The target was the ubiquitin-like-conjugating enzyme ATG10 from Agaricales.

Target sequence: MLSRSDFVLACRAFARRHPHWSWADGHRTGYGYLTRTSTHVFKIPQYPSTMLELEGEDEVGLETDDPASAHPAPAPLTVQEFIVYSASFSVPAFYFTIHDTNGTPLSLNEILQTSLFKMELPGGSEATSFALSFPSLSFPVLSQGEHPTLGTPCWYFHPCETDAAVGEFLAEVEQSDWNEETRHLRWMELWLMIVGAVVNL

Starting nanobody, numbered sequentially along the chain: QVQLVESGGGLVQAGGSLRLSCAASGSLRGAIAMGWYRQAPGKQRELVAAIFSDGSTEYADSVKGRFTISRDNAKNTVYLQMNSLKPGDTAVYYCNLLQVRNFRAVRYWGQGTQVTVSS

Folding the sequences together gives this model.
Amino acid sequence: MLSRSDFVLACRAFARRHPHWSWADGHRTGYGYLTRTSTHVFKIPQYPSTMLELEGEDEVGLETDDPASAHPAPAPLTVQEFIVYSASFSVPAFYFTIHDTNGTPLSLNEILQTSLFKMELPGGSEATSFALSFPSLSFPVLSQGEHPTLGTPCWYFHPCETDAAVGEFLAEVEQSDWNEETRHLRWMELWLMIVGAVVNL
Amino acid sequence: QVQLVESGGGLVQAGGSLRLSCAASGSLRGAIAMGWYRQAPGKQRELVAAIFSDGSTEYADSVKGRFTISRDNAKNTVYLQMNSLKPGDTAVYYCNLLQVRNFRAVRYWGQGTQVTVSS
């Protein structure tokens, strides 16, 4: 578990070591967060063949080996990523927004089709307009909510269970010469590696 | 499922070197760390070295400067170069992989390879 003050110290140390992440102060002391902008794309569908077979393509006369389909430039999706303190769980949480080139926010079903996602959906997974749920979990894995500092609409991954996973592994690798800053920095780095197993960072 | 296959153990004289290999196979998505642990008779298993998905490494104090962990991502193989071996390094060495999927952590262990350092 991580206190809010320890989170702030860890994040400031993290931003110094990881310059693509920036520390942003909140309106109130202790309510800052890490932020980064990234670019993602929709994944190219591999098997949408059912509807293509029914279209009866008029362009049958095009004899090229499919050069037109070899040239699609995926439209960039702009992702704002946030690492914010979750007081409810006493751990960081990963928040994000994602928009197309027109500034339109993506729906959950569209988000699941982007390069941002590394997860495979278990059988029985349910996606509503607000949340993604797995049958093995008692809470949504991914939910719509508000940025805890900015108050703006965001998506977030539930941070539940991340503390135990990080804590056990950190205790095994901890060195006797680490100070508290080093320990908090490694905690944050390991936590972000866990997020990176699910989210393409 | 993940399988870990260790190799490279054996008998070596004090001051000598060995290189351990651990090849990982199976469903490796979400692997965030690989490493080596050792267990001498009558002692608890201890971390020797770990390499993380970001390329960072950690070493036990007793092996710093003598052992080097490295990774070949193309082969999904982790190596432990063990130099200046001492009789106190005698143990069974186990490969370990930490995999995270959907925020759940699972550990996988190899069968172990014996390292014996003679005086």

All structures and binding effects described here were computed, and none was measured.

The first mutant combined G30H in CDR1 with R107N in CDR3, and its predicted binding was weaker than that of the starting design. The binder's Arg107 had lain against target Phe169 and formed a salt bridge with Glu172. The shorter, neutral Asn107 only grazed the target, which probably cost more than a new salt bridge from binder Arg45 to Glu172 repaid. His30 made no lasting contact.

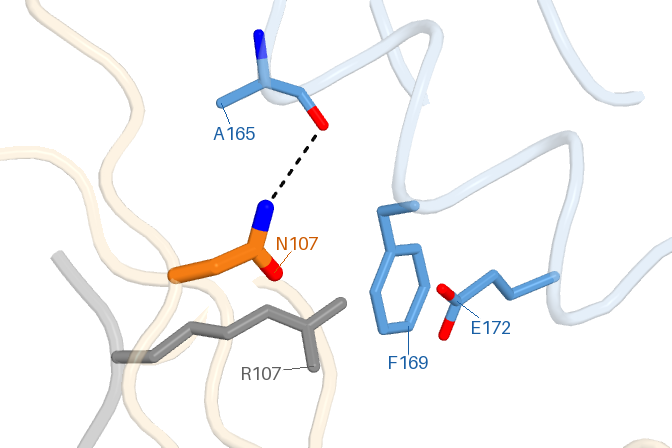
R107N near target Ala165, Phe169 and Glu172, with the old side chain in gray, the new one in orange and target residues in blue. Only one of the repeated predictions is pictured each time, with dashes for its possible hydrogen bonds; a bond that most other predictions lack is treated as absent in the text.

With S53G and Y59F in CDR2 and R107S, the nanobody again ranked worse than the start. Ser107 kept neither of the arginine's contacts, Gly53 gave up a light touch on target Met193, and the backbone hydrogen bond from position 59 to target Gln175 disappeared. The arginine was a loss common to both mutants, suggesting that its charge and reach mattered.

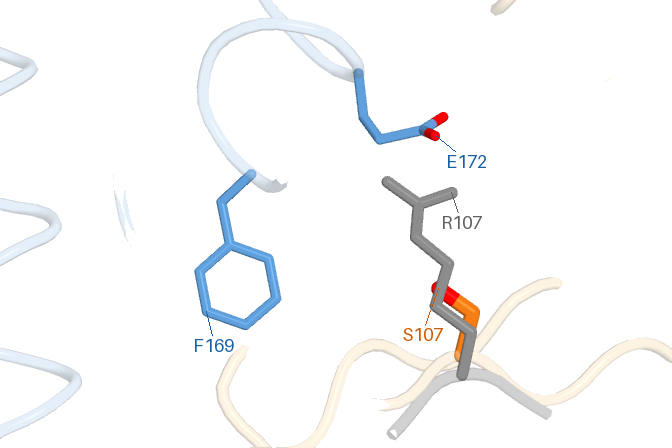
R107S beside target Phe169 and Glu172.

R29E in CDR1, together with F103Y and R104N in CDR3, left predicted affinity about level, so the start was kept. The binder's Phe103 had nestled among target Phe157, Thr162, Val195 and Val198. Tyr103 instead met Leu137, Phe139 and Val141 and hydrogen-bonded to the His158 backbone, keeping a ring in nonpolar surroundings. Position 29 lost its salt bridge to target Glu120, and position 104 its faint contacts, at no evident net cost.

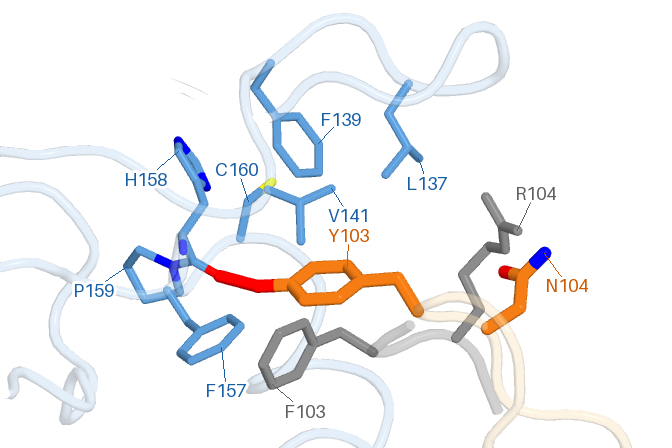
F103Y and R104N with target Leu137, Phe139, Val141, Phe157 and His158.

The mutant carrying Y59T and N102Y scored about the same as the start and was not adopted. In CDR3, Tyr102 retained the asparagine's contact with target Phe134 and added Pro122. That gain may have been offset by the loss of hydrogen bonds from binder positions 59 and 61 to target Gln175 and Ser176.

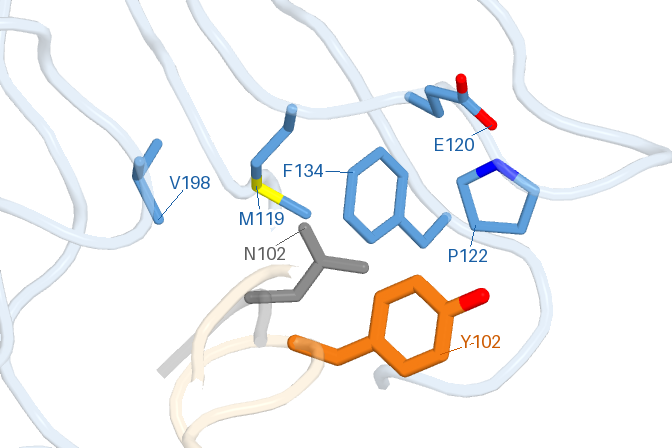
N102Y near target Pro122 and Phe134.

Predicted affinity fell when S56D in CDR2 was paired with F103S. Asp56 replaced a hydrogen bond to target Arg186 with salt bridges to Arg17 and Arg186, a seemingly favorable exchange. Ser103, however, only brushed the hydrophobic residues around it. The missing ring was the likelier cause, since a small polar side chain buries little nonpolar surface.

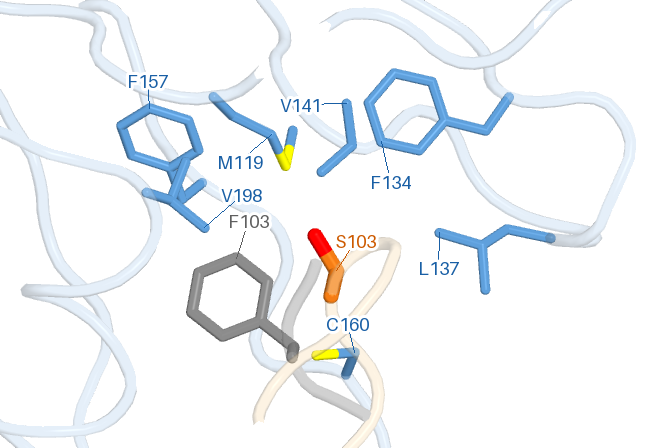
F103S among target Met119, Phe134, Leu137, Val141 and Phe157.

I32L in CDR1, Y59F and F103W together made no appreciable difference to predicted binding, and the start remained the best design so far. Trp103 preserved the phenylalanine's contacts, reached target Leu137 and Val141, and hydrogen-bonded to the His158 backbone. Leu32 added target Ile194 to the existing Met193 contact, while Phe59 this time held its backbone bond to Gln175. The pocket around position 103 apparently had room for a larger ring, though the extra contacts brought no net gain.

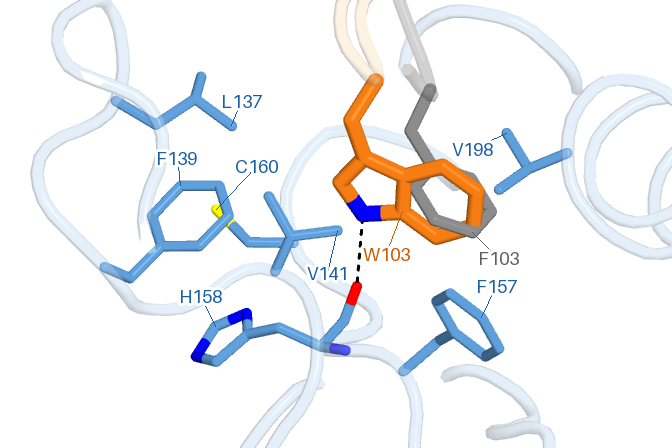
F103W with target Leu137, Val141, Phe157, His158 and Val198.

A mutant bearing D54Y in CDR2 and R101S and F103I in CDR3 was predicted to bind far worse. It could not be placed reliably on the target, so its contacts were unknown. Originally, binder Asp54 had rested against target Met193 and Arg101 had had no stable partner. Branched isoleucine may have filled the pocket less well than a flat ring, or the bulky Tyr54 may have crowded the interface.

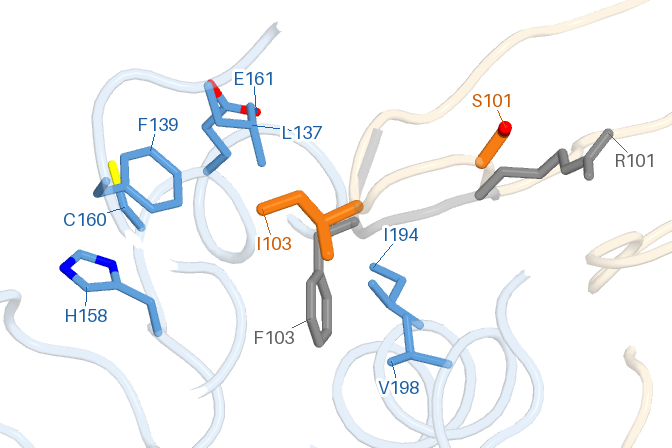
F103I and R101S, shown with target Leu137, Phe139, His158, Ile194 and Val198.

L98I and F103R, both in CDR3, ranked far worse than the start. No dependable binding geometry emerged. Arginine would bring a charge into the hydrophobic site that Phe103 had occupied, and isoleucine's branch near the backbone might disturb the contact that Leu98 had made with target Phe169.

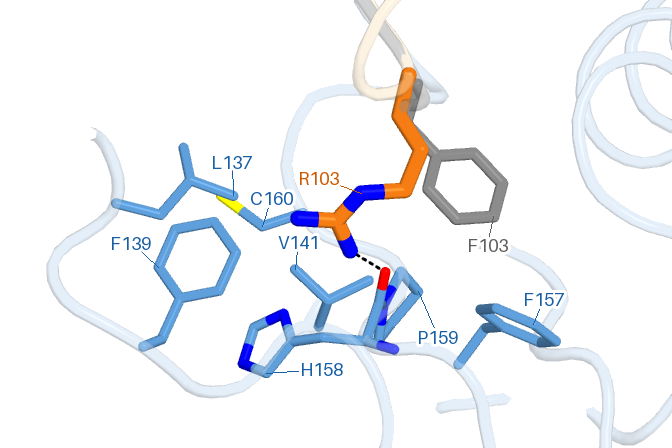
F103R, shown with target Leu137, Phe139, Val141 and Phe157.

Predicted binding was also much weaker with F52W in CDR2 and R107L. The arrangement of the complex was uncertain. The binder's Phe52 had sat against Phe169, Leu190 and Met193 on the target's helices, where tryptophan may have been too large, and leucine at 107 could not have paired with target Glu172.

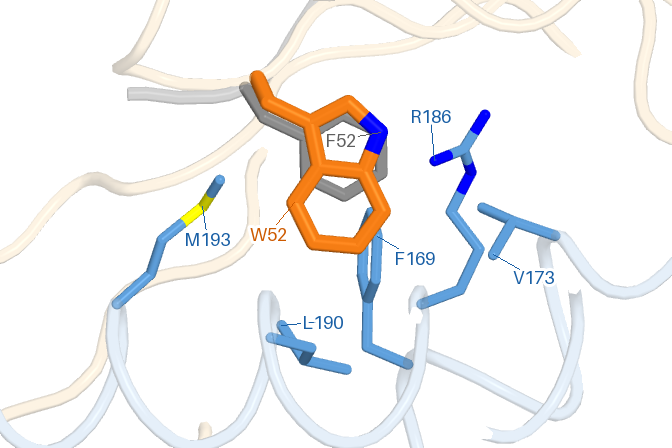
F52W, shown with target Phe169, Leu190 and Met193.

The combination of D54V, L98P and F103M scored far below the start. Again the model gave no trustworthy placement. Proline could have distorted the base of CDR3, flexible methionine lacked the ring of Phe103, and valine removed an acidic group from CDR2. Their contributions could not be separated.

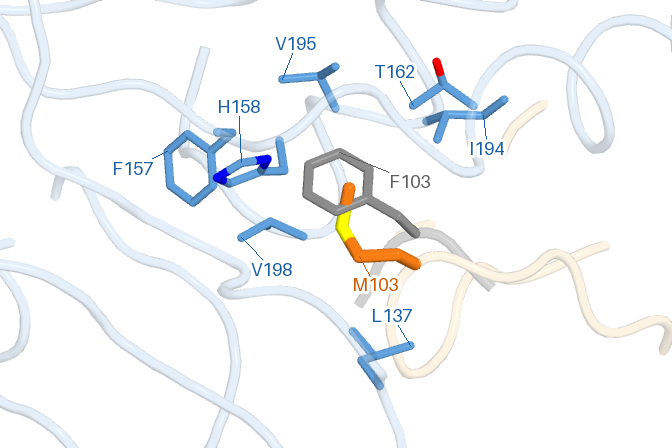
F103M, shown with target Leu137, Phe157, Thr162, Val195 and Val198.

With F52L and L98F, predicted affinity rose, and this mutant became the best design so far. Leu52 still touched target Phe169 and Met193 but no longer Leu190, while Phe98 took over the leucine's contact with Phe169. Elsewhere, binder Asp54 gained a salt bridge to target Arg186, although Arg107 left Phe169. Moving the ring from CDR2 to CDR3 may have improved the fit around Phe169, but neither mutation was tested alone.

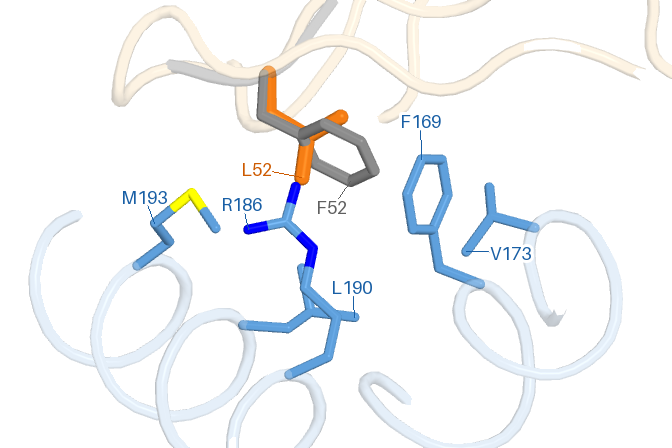
F52L facing target Phe169, Leu190 and Met193.

R29K, L52D and R101F, added to this new background, were predicted to bind far worse. Asp52 formed a salt bridge with target Arg186 but lost Phe169, and binder Asp54 and Ser56 both lost their bonds to that arginine. A carboxylate probably suited this hydrophobic patch poorly and competed with its neighbors. Lys29 kept a hydrogen bond to the target's Lys118 backbone but not the salt bridge to Glu120, and Phe101 found no regular partner.

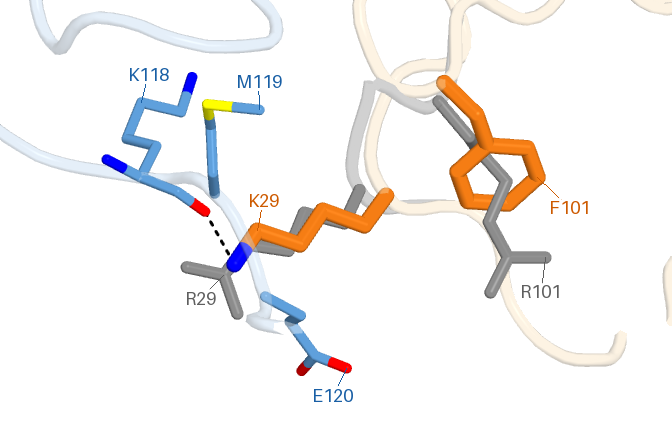
R29K and R101F near target Lys118, Met119 and Glu120.

R29M, S53V and R101M ranked about level with the best design so far and were not carried forward. Met29 gave up the arginine's bonds to target Lys118 and Glu120, and Met101 lost a marginal contact with Glu120, while Val53 settled more firmly against Met193 than serine had. Unless the valine compensated, these two arginines contributed little, which also pointed to L52D as the main liability in the preceding mutant.

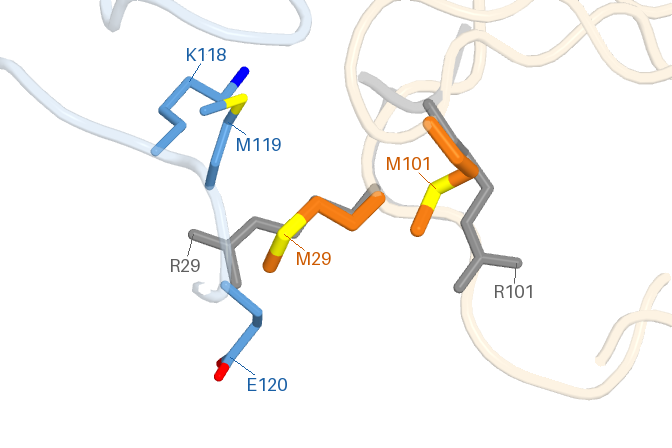
R29M and R101M beside target Lys118, Met119 and Glu120.

Three CDR3 mutations, F98G, A105V and R107H, gave weaker predicted binding than the best design so far. Gly98 scarcely reached target Phe169, and His107 offered only a hydrogen bond to Glu168 where arginine had formed salt bridges with Glu168 and Glu172. Val105 contacted target Ala165, Glu168 and Phe169 more closely than alanine had, but this apparently could not make up for the lost ring and charge.

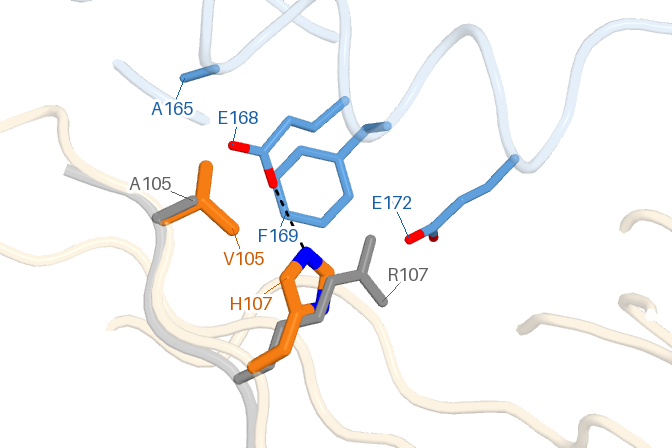
A105V and R107H along target Ala165, Glu168, Phe169 and Glu172.

The CDR3 mutant N102D, R104L and A105P scored above the best design so far and replaced it. Asp102 moved from target Met119 and Phe134 to Pro122. Leu104 exchanged a salt bridge with target Glu161 for nonpolar contact with Leu137 and Glu161, and Pro105 rested on Ala165. Binder Phe98 also gained Ala165, and Phe103 gained Met119 while leaving Thr162. Added hydrophobic contact and a loop stiffened by proline could explain the result, though no single mutation could be credited.

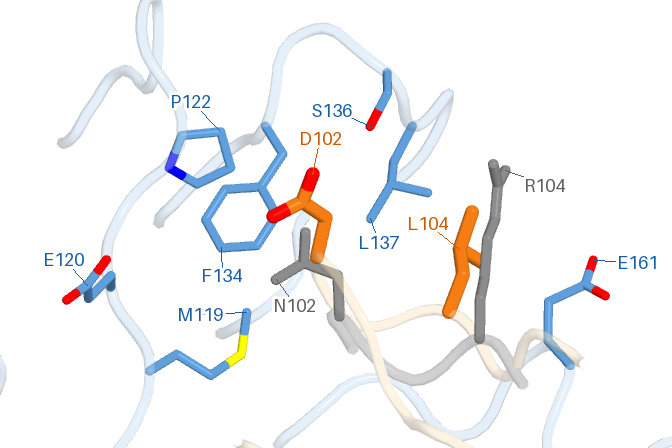
N102D and R104L with target Met119, Pro122, Phe134, Leu137 and Glu161.

Adding S56R, F103K and R107K to that design lowered predicted affinity sharply. The complex could not be modelled with confidence. Lys103 would place a charge in the pocket that had enclosed phenylalanine, and Arg56 would face the like-charged target Arg186, with which serine had hydrogen-bonded. Lys107 kept the positive charge used to pair with target Glu172, making it the most conservative of the three.

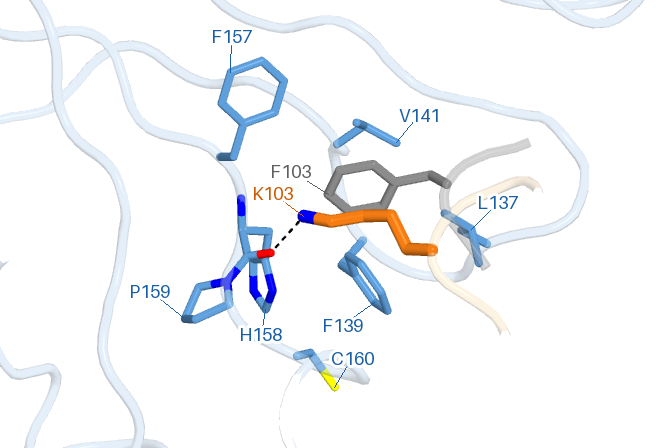
F103K, shown with target Leu137, Phe139, Val141 and Phe157.

The best design overall carried F52L, L98F, N102D, R104L and A105P. It ranked far better than the start, and its interface was predicted with confidence.

Final sequence: QVQLVESGGGLVQAGGSLRLSCAASGSLRGAIAMGWYRQAPGKQRELVAAILSDGSTEYADSVKGRFTISRDNAKNTVYLQMNSLKPGDTAVYYCNLFQVRDFLPVRYWGQGTQVTVSS

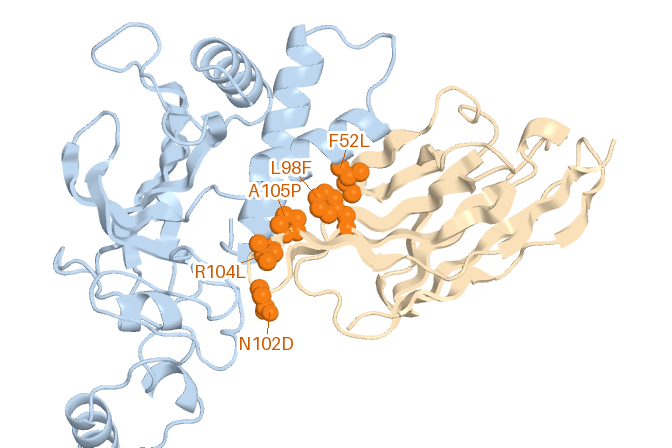
The final complex, with the target in pale blue, the binder in pale orange and side chains that differ from the start as orange spheres.

Taken together, the predictions favored a binder that covered two hydrophobic sites on the target. The pocket lined by Leu137, Phe139, Val141, Phe157 and Val198 suited an aromatic residue at binder position 103. Phenylalanine, tyrosine and tryptophan all appeared acceptable, whereas every mutant with a small, aliphatic or charged residue there ranked worse. The helical surface around target Phe169, Met193 and Ile194 was best matched by Leu52 with Phe98, supported by Ile32 and Val100. Leu104 and Pro105, introduced with Asp102, extended the nonpolar contact to target Leu137 and Ala165.

Around these sites, the predictions favored keeping Arg107 and framework Tyr37 opposite target Glu172, and Asp54, Ser56 and Glu58 around target Arg186. Binder positions 29, 59 and 101 seemed more tolerant. The changes to avoid were loss of the ring at 103, replacement of Arg107, tryptophan or aspartate at 52, and glycine, proline or isoleucine at 98, although each was seen only alongside other mutations.